Mutating an antibody Fv against an Anaerostipes HTH domain-containing protein

Target sequence: MKRRSTEIMQAILRSKENDISAKQFMSRYDISRRTLKNDINEINDFLKTISMEEILITEDGSFKFGGGCLTEKQ

Starting Fv: VH: QVQLVQSGAEVKKPGSSVKVSCKASGGTFSKSAISWVRQAPGQGLEWMGRIVPEDGTTNYAQKFQGRVTITADKSTSTAYMELSSLRSEDTAVYYCARDLGEGKYGYNILAYWGQGTLVTVSS VL: DIQMTQSPSSVSASVGDRVTITCRASQGEDYLVAWYQQTPGKAPKLLIYAGFLRHSGVPSRFSGSGSGTDFTLTISSLQPEDFATYYCQQTSRTSSTFGPGTKVDIK

The two are predicted to dock like this:
Amino acid sequence: MKRRSTEIMQAILRSKENDISAKQFMSRYDISRRTLKNDINEINDFLKTISMEEILITEDGSFKFGGGCLTEKQ
Amino acid sequence: QVQLVQSGAEVKKPGSSVKVSCKASGGTFSKSAISWVRQAPGQGLEWMGRIVPEDGTTNYAQKFQGRVTITADKSTSTAYMELSSLRSEDTAVYYCARDLGEGKYGYNILAYWGQGTLVTVSS
Amino acid sequence: DIQMTQSPSSVSASVGDRVTITCRASQGEDYLVAWYQQTPGKAPKLLIYAGFLRHSGVPSRFSGSGSGTDFTLTISSLQPEDFATYYCQQTSRTSSTFGPGTKVDIK
Repeated sequence: MKRRSTEIMQAILRSKENDISAKQFMSRYDISRRTLKNDINEINDFLKTISMEEILITEDGSFKFGGGCLTEKQ
Repeated sequence: QVQLVQSGAEVKKPGSSVKVSCKASGGTFSKSAISWVRQAPGQGLEWMGRIVPEDGTTNYAQKFQGRVTITADKSTSTAYMELSSLRSEDTAVYYCARDLGEGKYGYNILAYWGQGTLVTVSS
Repeated sequence: DIQMTQSPSSVSASVGDRVTITCRASQGEDYLVAWYQQTPGKAPKLLIYAGFLRHSGVPSRFSGSGSGTDFTLTISSLQPEDFATYYCQQTSRTSSTFGPGTKVDIK
């Protein structure tokens, strides 16, 4: 898994609800939303191998787990 | 739950080969990679290589490429590591270890370990 | 293959101390870091994978952090059973490299 994808995964999995958005990663790494989605797909391939729920980008640019939500306080 | 039981200790002469077995029980044998890791006395861990039993895909560390052969027999849930052209510096405990992950290719996260097999290479 | 280094090579500490072990990988792609504990005469035991995730049954005093090429294992309050050697590992789908190990002695 690419280094950028590893860092993004760790940030998302360790984050508190209000600390992480798609725009923050795009700005930090100077990448497009398409590139970020590709990184998330690579992360989800790894998460699937260890039986963890996939990460989804919500409409407002937050992250959630498949049935769970990192921003559940909304 | 997942258990890996290895074959017994061996004493070998330089120039010979050794083949160590690793029998798995619990979990799904064919889907998780089995790695081999060795440890010389008083030394650190060295990853040697792995096999994915489902399709037979192998990967070897560069140091061991050409000397190590890793195989698997799905019918007996057993993996094997054969190291050829043995030298005294190959004296070590040899471990098998099973990847935490399931699926076609895990990430070599070694969650389950065998008890180790001492291989001694002496003149 | 990726090269891995660890620091310190050994440390003496007392029960209750905070112990920090660092690991550095050479530059590369397609890798994740795991941490293992090995007591003398026993097989290694997986503690941390993917940089920070604890394996089942691992006490919460063990934590991992880091990104890029620098990774840290922390034991927040050292216990007598934590006397061991600790190894970091670069993990990927095709290759792996262990660090040289850090020996933790309980004083």

The site is largely helical. Target F46 meets heavy-chain CDR-H3 and the light chain, the N-terminal M1 lies against light-chain CDR-L1, and Q10, L13 and R14 face CDR-L2. Numbering is sequential along each chain.

All structures and binding effects here are computed, not measured. Each candidate is built on the running best, initially the starting Fv, and its mutations carry forward only if it takes that place.

Following heavy-chain E to T at position 102, with light-chain Y to I at 49 and F to W at 52, predicted binding is weaker. Originally, E102 hydrogen-bonds to target T49 backbone to backbone, Y49 grazes I50, and F52 rests on Q10, L13 and R14. Tryptophan may be too bulky there, but no reliable pose emerges to check.

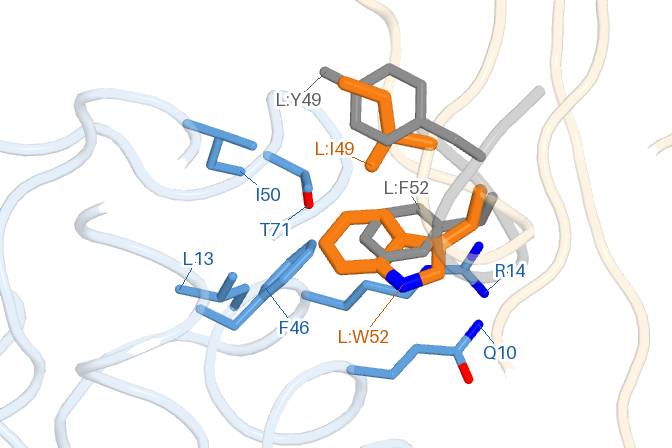
Light-chain F to W at 52 and Y to I at 49 near target Q10, L13, R14 and I50, with old side chains gray, new ones orange and target residues blue. In every panel, a dashed line is a polar contact in that particular model; the text follows the consensus of the predictions, so the two can differ.

For heavy-chain L to F at position 100 and Y to R at 107, plus light-chain F to M at 52, the prediction is strongly affinity-reducing. L100 only brushes target I50, but Y107 covers M1 and F46. Losing the rings at 107 and 52 plausibly removes flat packing surfaces, though the new contacts are unresolved.

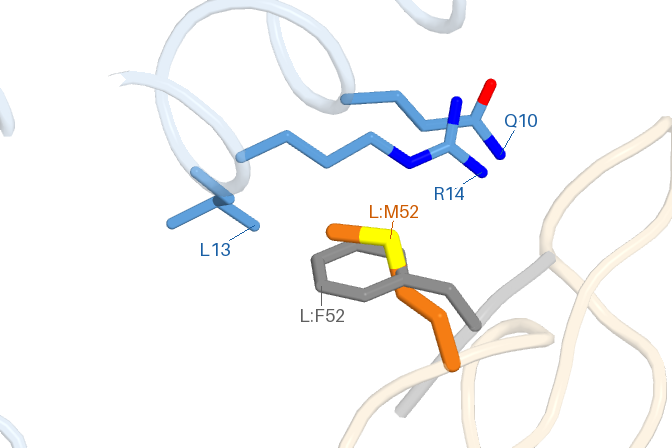
Light-chain F to M at 52, with target Q10, L13 and R14.

The takeaway for heavy-chain Y to F at position 105 with light-chain L to Y at 53 is that modelled binding deteriorates sharply. Y105 skims target T49, and L53 skims L13, I50 and M52. These faint contacts do not explain the loss, and the candidate cannot be placed confidently.

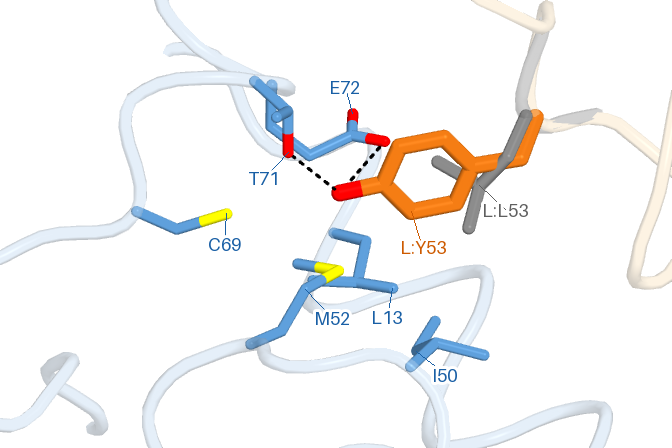
Light-chain L to Y at 53, with target L13, I50 and M52.

Once heavy-chain Y to L at position 107 and light-chain Q to N at 27 are introduced, the Fv is predicted to bind far more loosely, without a dependable pose. Q27 has no lasting target contact, so suspicion falls on 107, where branched leucine may cover target M1 and F46 less well than a ring.

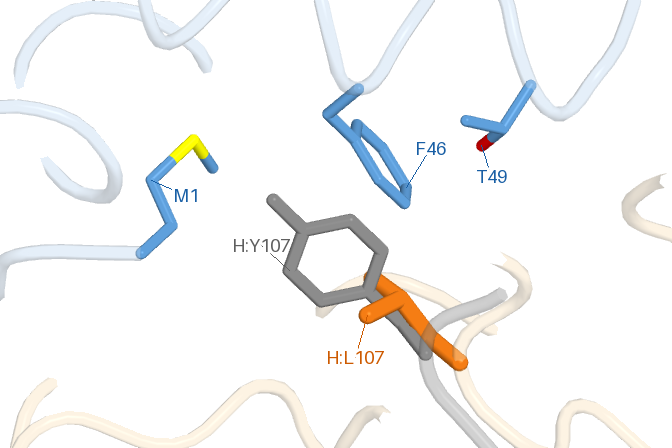
Heavy-chain Y to L at 107, with target M1, F46 and T49.

The candidate with light-chain Q to Y at position 27 and D to L at 30 is expected to bind less avidly than the running best. D30 hydrogen-bonds to the backbone of target M1 through both its own backbone and its side chain. Leucine cannot supply the side-chain bond, a possible cause, although its placement is uncertain.

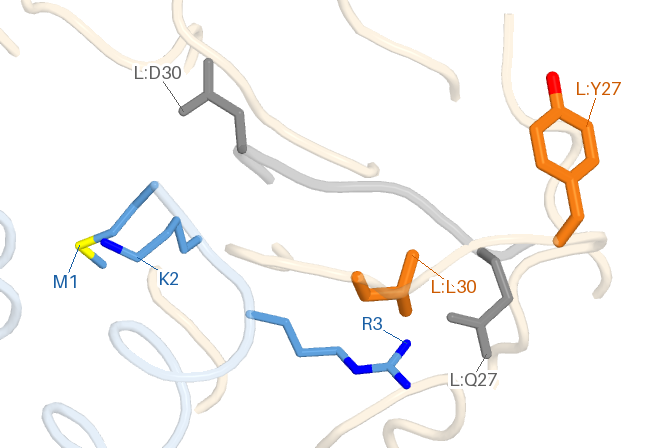
Light-chain D to L at 30 and Q to Y at 27, overlaid on the earlier pose near target M1, K2 and R3.

Following heavy-chain E to D at position 102 and light-chain Y to R at 31, computed binding weakens. The old residues hydrogen-bond through their backbones, to target T49 and M1 respectively, and no trustworthy pose shows whether those bonds survive. Arginine may be unwelcome near the basic target K2 and R3.

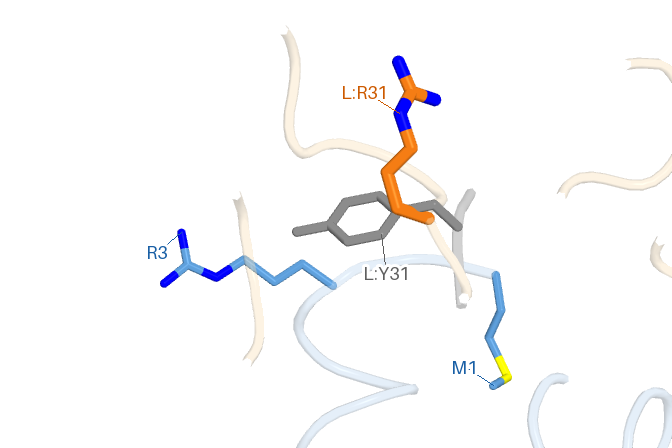
Light-chain Y to R at 31, with target M1 and R3.

Heavy-chain E to V at position 102 with light-chain A to Y at 50 is predicted to be severely affinity-reducing. Besides the E102 backbone bond to target T49, this puts at risk A50, which nestles against F46 while its backbone bonds to Q10. The pose is unresolved, but tyrosine could well overfill that space.

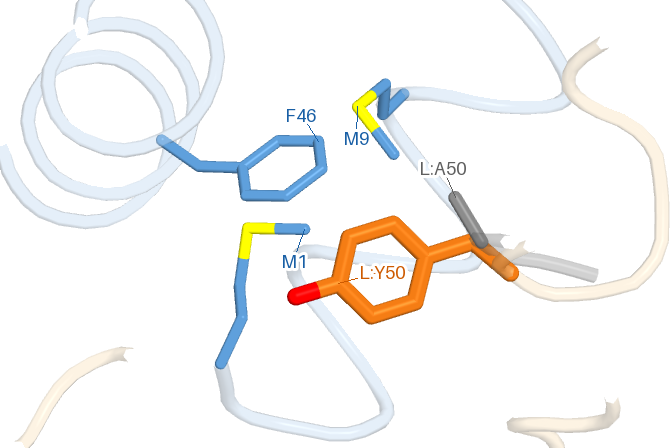
Light-chain A to Y at 50, with target M1, M9 and F46.

For heavy-chain E to D at position 102 and light-chain D to E at 30, the takeaway is that predicted binding holds about steady, leaving the running best in place. D102 keeps the backbone bond to target T49. E30 loses the backbone-to-backbone link with M1 but retains the side-chain bond. Both acid swaps seem tolerated, which points to R31 in the earlier D102 candidate.

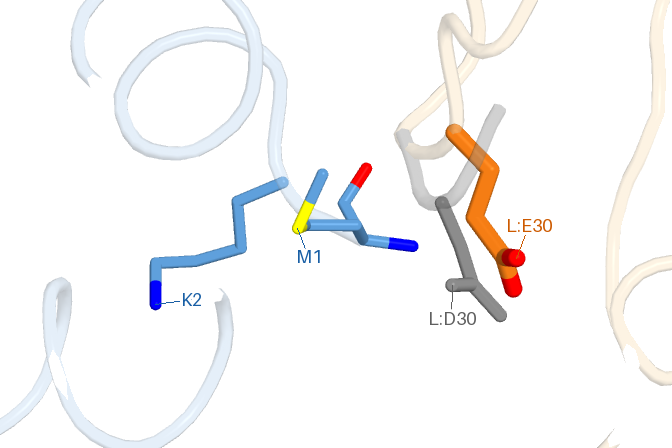
Light-chain D to E at 30, with target M1 and K2.

With light-chain Y to K at position 31 and A to S at 50 in place, the Fv binds much more loosely in the model and has no settled pose. Y31 bonds to target M1, and A50 contacts Q10 and F46. Another positive charge near the basic N-terminus, or a hydroxyl against F46, could be responsible.

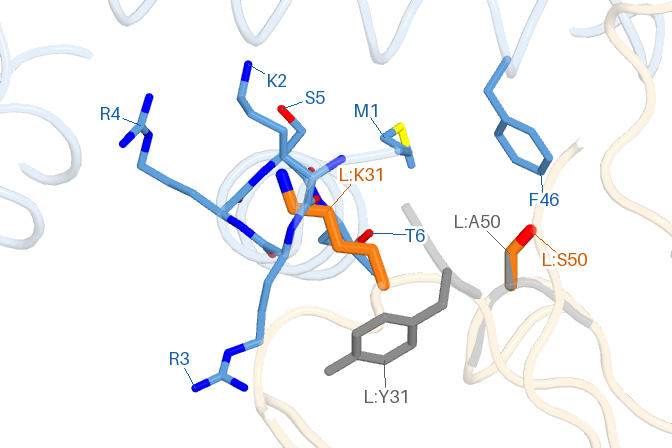
Light-chain Y to K at 31 and A to S at 50, superimposed on the earlier pose near target M1, K2, R3 and F46.

The candidate with heavy-chain Y to A at position 107 and light-chain D to Y at 30 should, by prediction, bind less avidly than the running best. It gives up the ring on target M1 and F46 and the carboxylate bonded to M1. Either could matter, and the new arrangement is unclear.

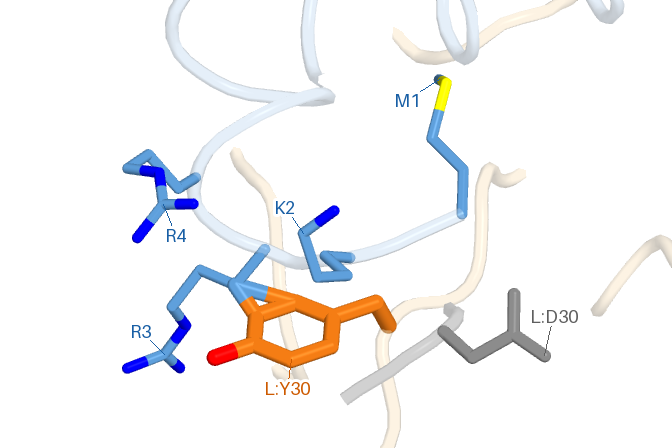
Light-chain D to Y at 30, with target M1, K2, R3 and R4.

Following heavy-chain G to R at position 101, with light-chain E to T at 29 and L to I at 32, predicted binding is far weaker. G101 grazes target T49 and I50, E29 grazes M1 and K2, and L32 fits against M1, T6 and F46. Without a credible pose, crowding, lost charge and altered branching all remain possible causes.

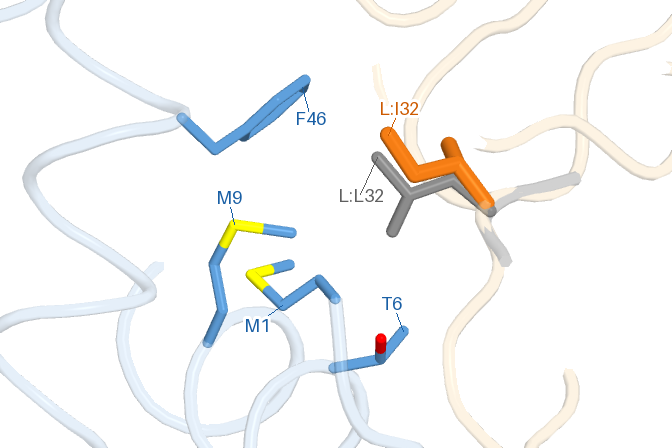
Light-chain L to I at 32, placed on the earlier pose beside target M1, T6, M9 and F46.

Heavy-chain Y to N at position 105, with light-chain E to D at 29 and T to S at 91, is computed to be affinity-enhancing and becomes the running best. As before, 105 brushes target T49, 29 brushes M1 and K2, and 91 makes no steady contact. All three side chains shrink, but their contacts do not explain the gain.

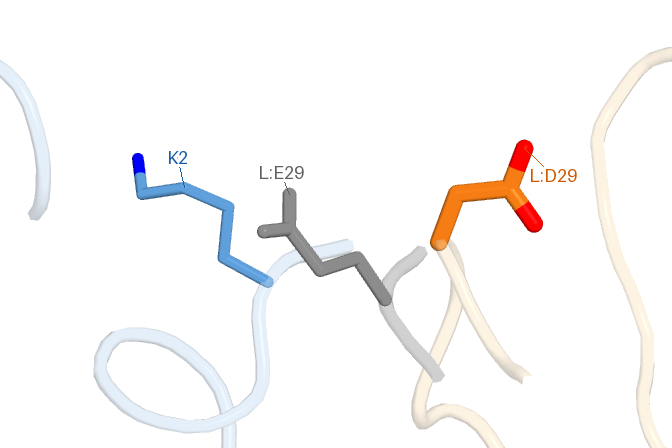
Light-chain E to D at 29, with target K2.

The takeaway for heavy-chain G to L at position 101 and light-chain R to N at 54 is that expected binding deteriorates. L101 reaches target F46, whereas glycine skimmed T49 and I50, and N54 loses faint contact with K73 and Q74. The pose shifts. Heavy-chain N105 and Y107 and light-chain D29 gain contacts with T49, M1 and K2 respectively, but heavy-chain L100 leaves I50, E102 loses its T49 bond, and Y107 leaves F46. Bulk at 101 may displace the loop.

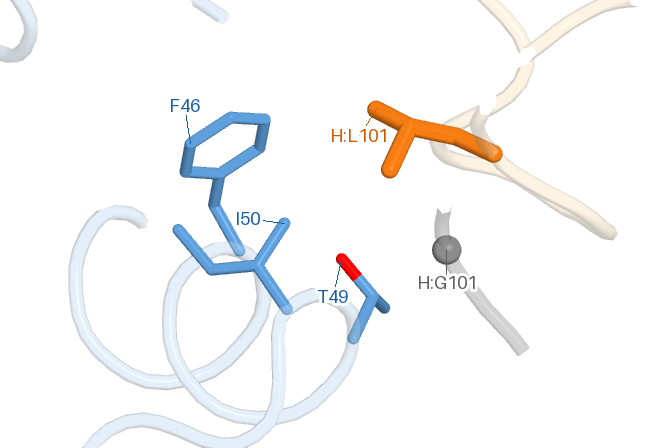
Heavy-chain G to L at 101, with target F46, T49 and I50.

Once heavy-chain Y to F at position 107 joins light-chain F to Q at 52 and L to H at 53, the Fv is predicted to bind far more loosely. Y107 sits on target F46, F52 on Q10, L13 and R14, and L53 just reaches M52. No firm pose results. A ring survives at 107, so its missing hydroxyl or the more polar CDR-L2 may be the cost.

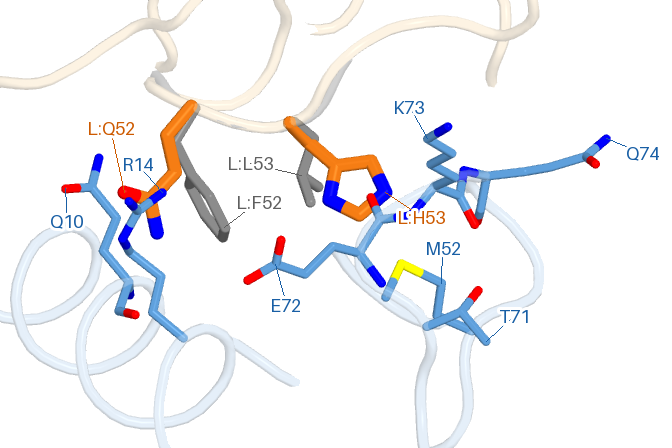
Light-chain F to Q at 52 and L to H at 53, overlaid on the earlier pose near target Q10, R14 and M52.

The candidate with heavy-chain G to Y at position 106 and light-chain D to E at 30 is modelled to bind less avidly than the running best. Y106 loses glycine's slight contact with target T49. E30 now lies against M1 instead of hydrogen-bonding to it, while the light-chain Y31 backbone gains a bond to T6. Since E30 was tolerated earlier, Y106 is suspect, though the background has changed.

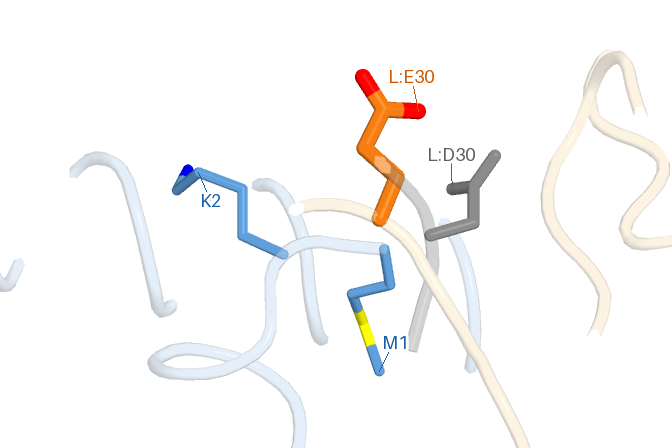
Light-chain D to E at 30, with target M1 and K2.

Following heavy-chain T to E at position 57 and light-chain H to Q at 55, predicted binding is stronger, giving a new running best. Neither position steadily touches the target before or after, yet heavy-chain Y107 gains a hydrogen bond to the backbone of target M1. Any effect is presumably indirect.

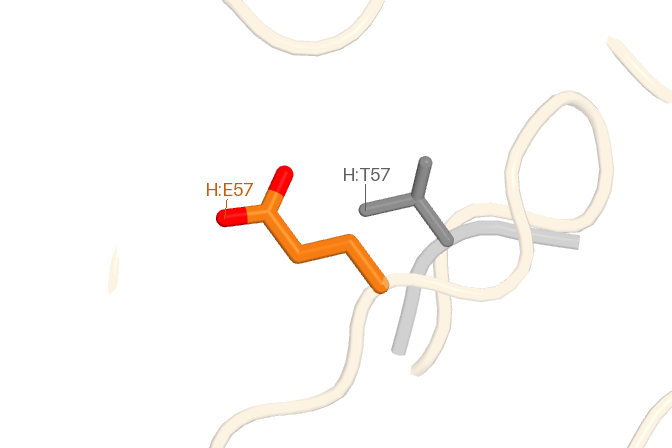
Heavy-chain T to E at 57, with no target residue near enough to draw.

Heavy-chain G to S at position 106 with light-chain R to K at 93 is affinity-enhancing in the prediction, and both carry forward. S106 packs against target T49, where glycine now had no lasting contact, and heavy-chain N105 settles against D45. Position 93 stays clear of the target. Serine may fill a gap that suits a small side chain, though its effect is not isolated.

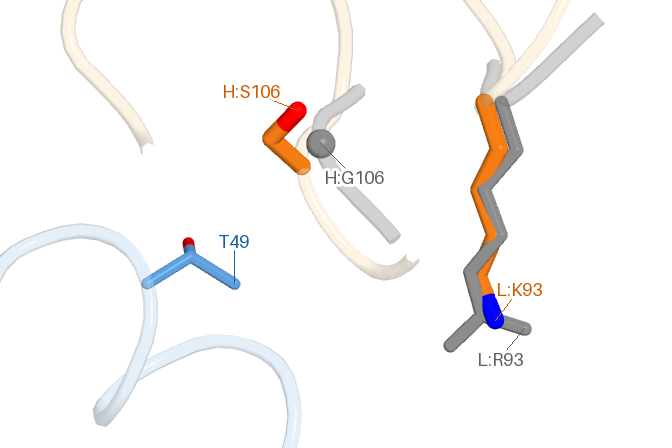
Heavy-chain G to S at 106 and light-chain R to K at 93, with target T49.

For heavy-chain Y to S at position 107 and light-chain F to M at 52, the takeaway is that predicted binding deteriorates greatly, with no reliable pose. Serine probably cannot replace tyrosine's bond to target M1 and packing on M1 and F46, while methionine offers no flat face to Q10, L13 and R14.

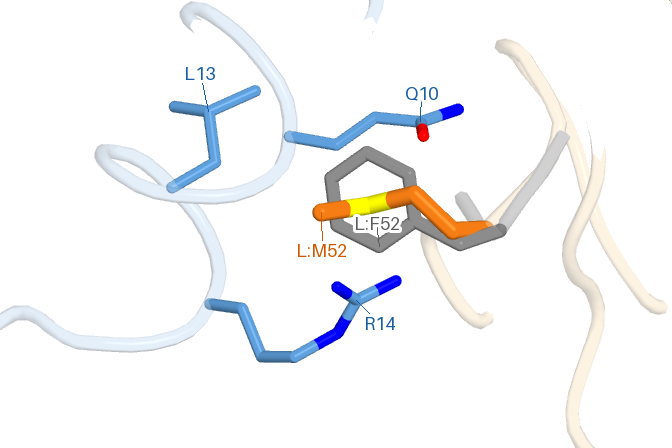
Light-chain F to M at 52, with target Q10, L13 and R14.

The overall best carries heavy-chain E57, N105 and S106 and light-chain D29, Q55, S91 and K93. It is predicted to bind far better than the start, with moderate confidence in its interface.

Final Fv: VH: QVQLVQSGAEVKKPGSSVKVSCKASGGTFSKSAISWVRQAPGQGLEWMGRIVPEDGETNYAQKFQGRVTITADKSTSTAYMELSSLRSEDTAVYYCARDLGEGKNSYNILAYWGQGTLVTVSS VL: DIQMTQSPSSVSASVGDRVTITCRASQGDDYLVAWYQQTPGKAPKLLIYAGFLRQSGVPSRFSGSGSGTDFTLTISSLQPEDFATYYCQQSSKTSSTFGPGTKVDIK

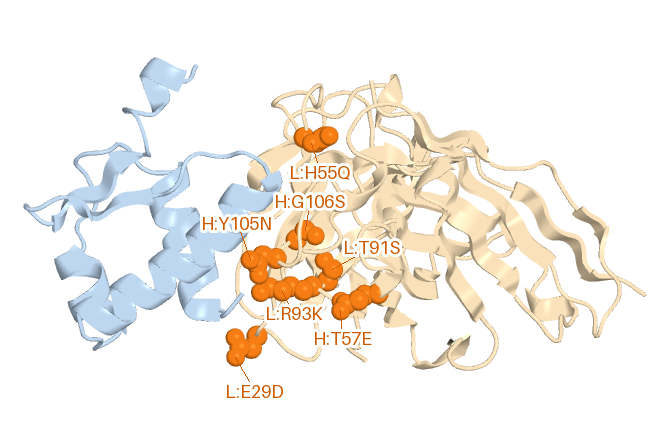
The final complex, with the target pale blue, the Fv pale orange and side chains that differ from the start as orange spheres.

The predictions favor a nonpolar cluster around target F46, made of heavy-chain Y107 and I109 and light-chain L32 and A50, with Y107 and L32 also covering M1. They favor the light-chain F52 ring across target Q10, L13 and R14, and acidic light-chain residues at 29 and 30, which in the final model bond to the backbones of R3 and M1. Small polar residues at heavy-chain 105 and 106 suit target D45 and T49, alongside L100 on I50 and the E102 backbone bond to T49. Light-chain framework G64 and S67 add hydrogen bonds to target R14 and E7.

The predictions disfavor replacing heavy-chain Y107 or light-chain F52 or A50, adding bulk at heavy-chain 101 or 106, placing a positive charge at light-chain 31, and removing the acid at light-chain 30. Every candidate combines mutations, so these single-position preferences remain inferences.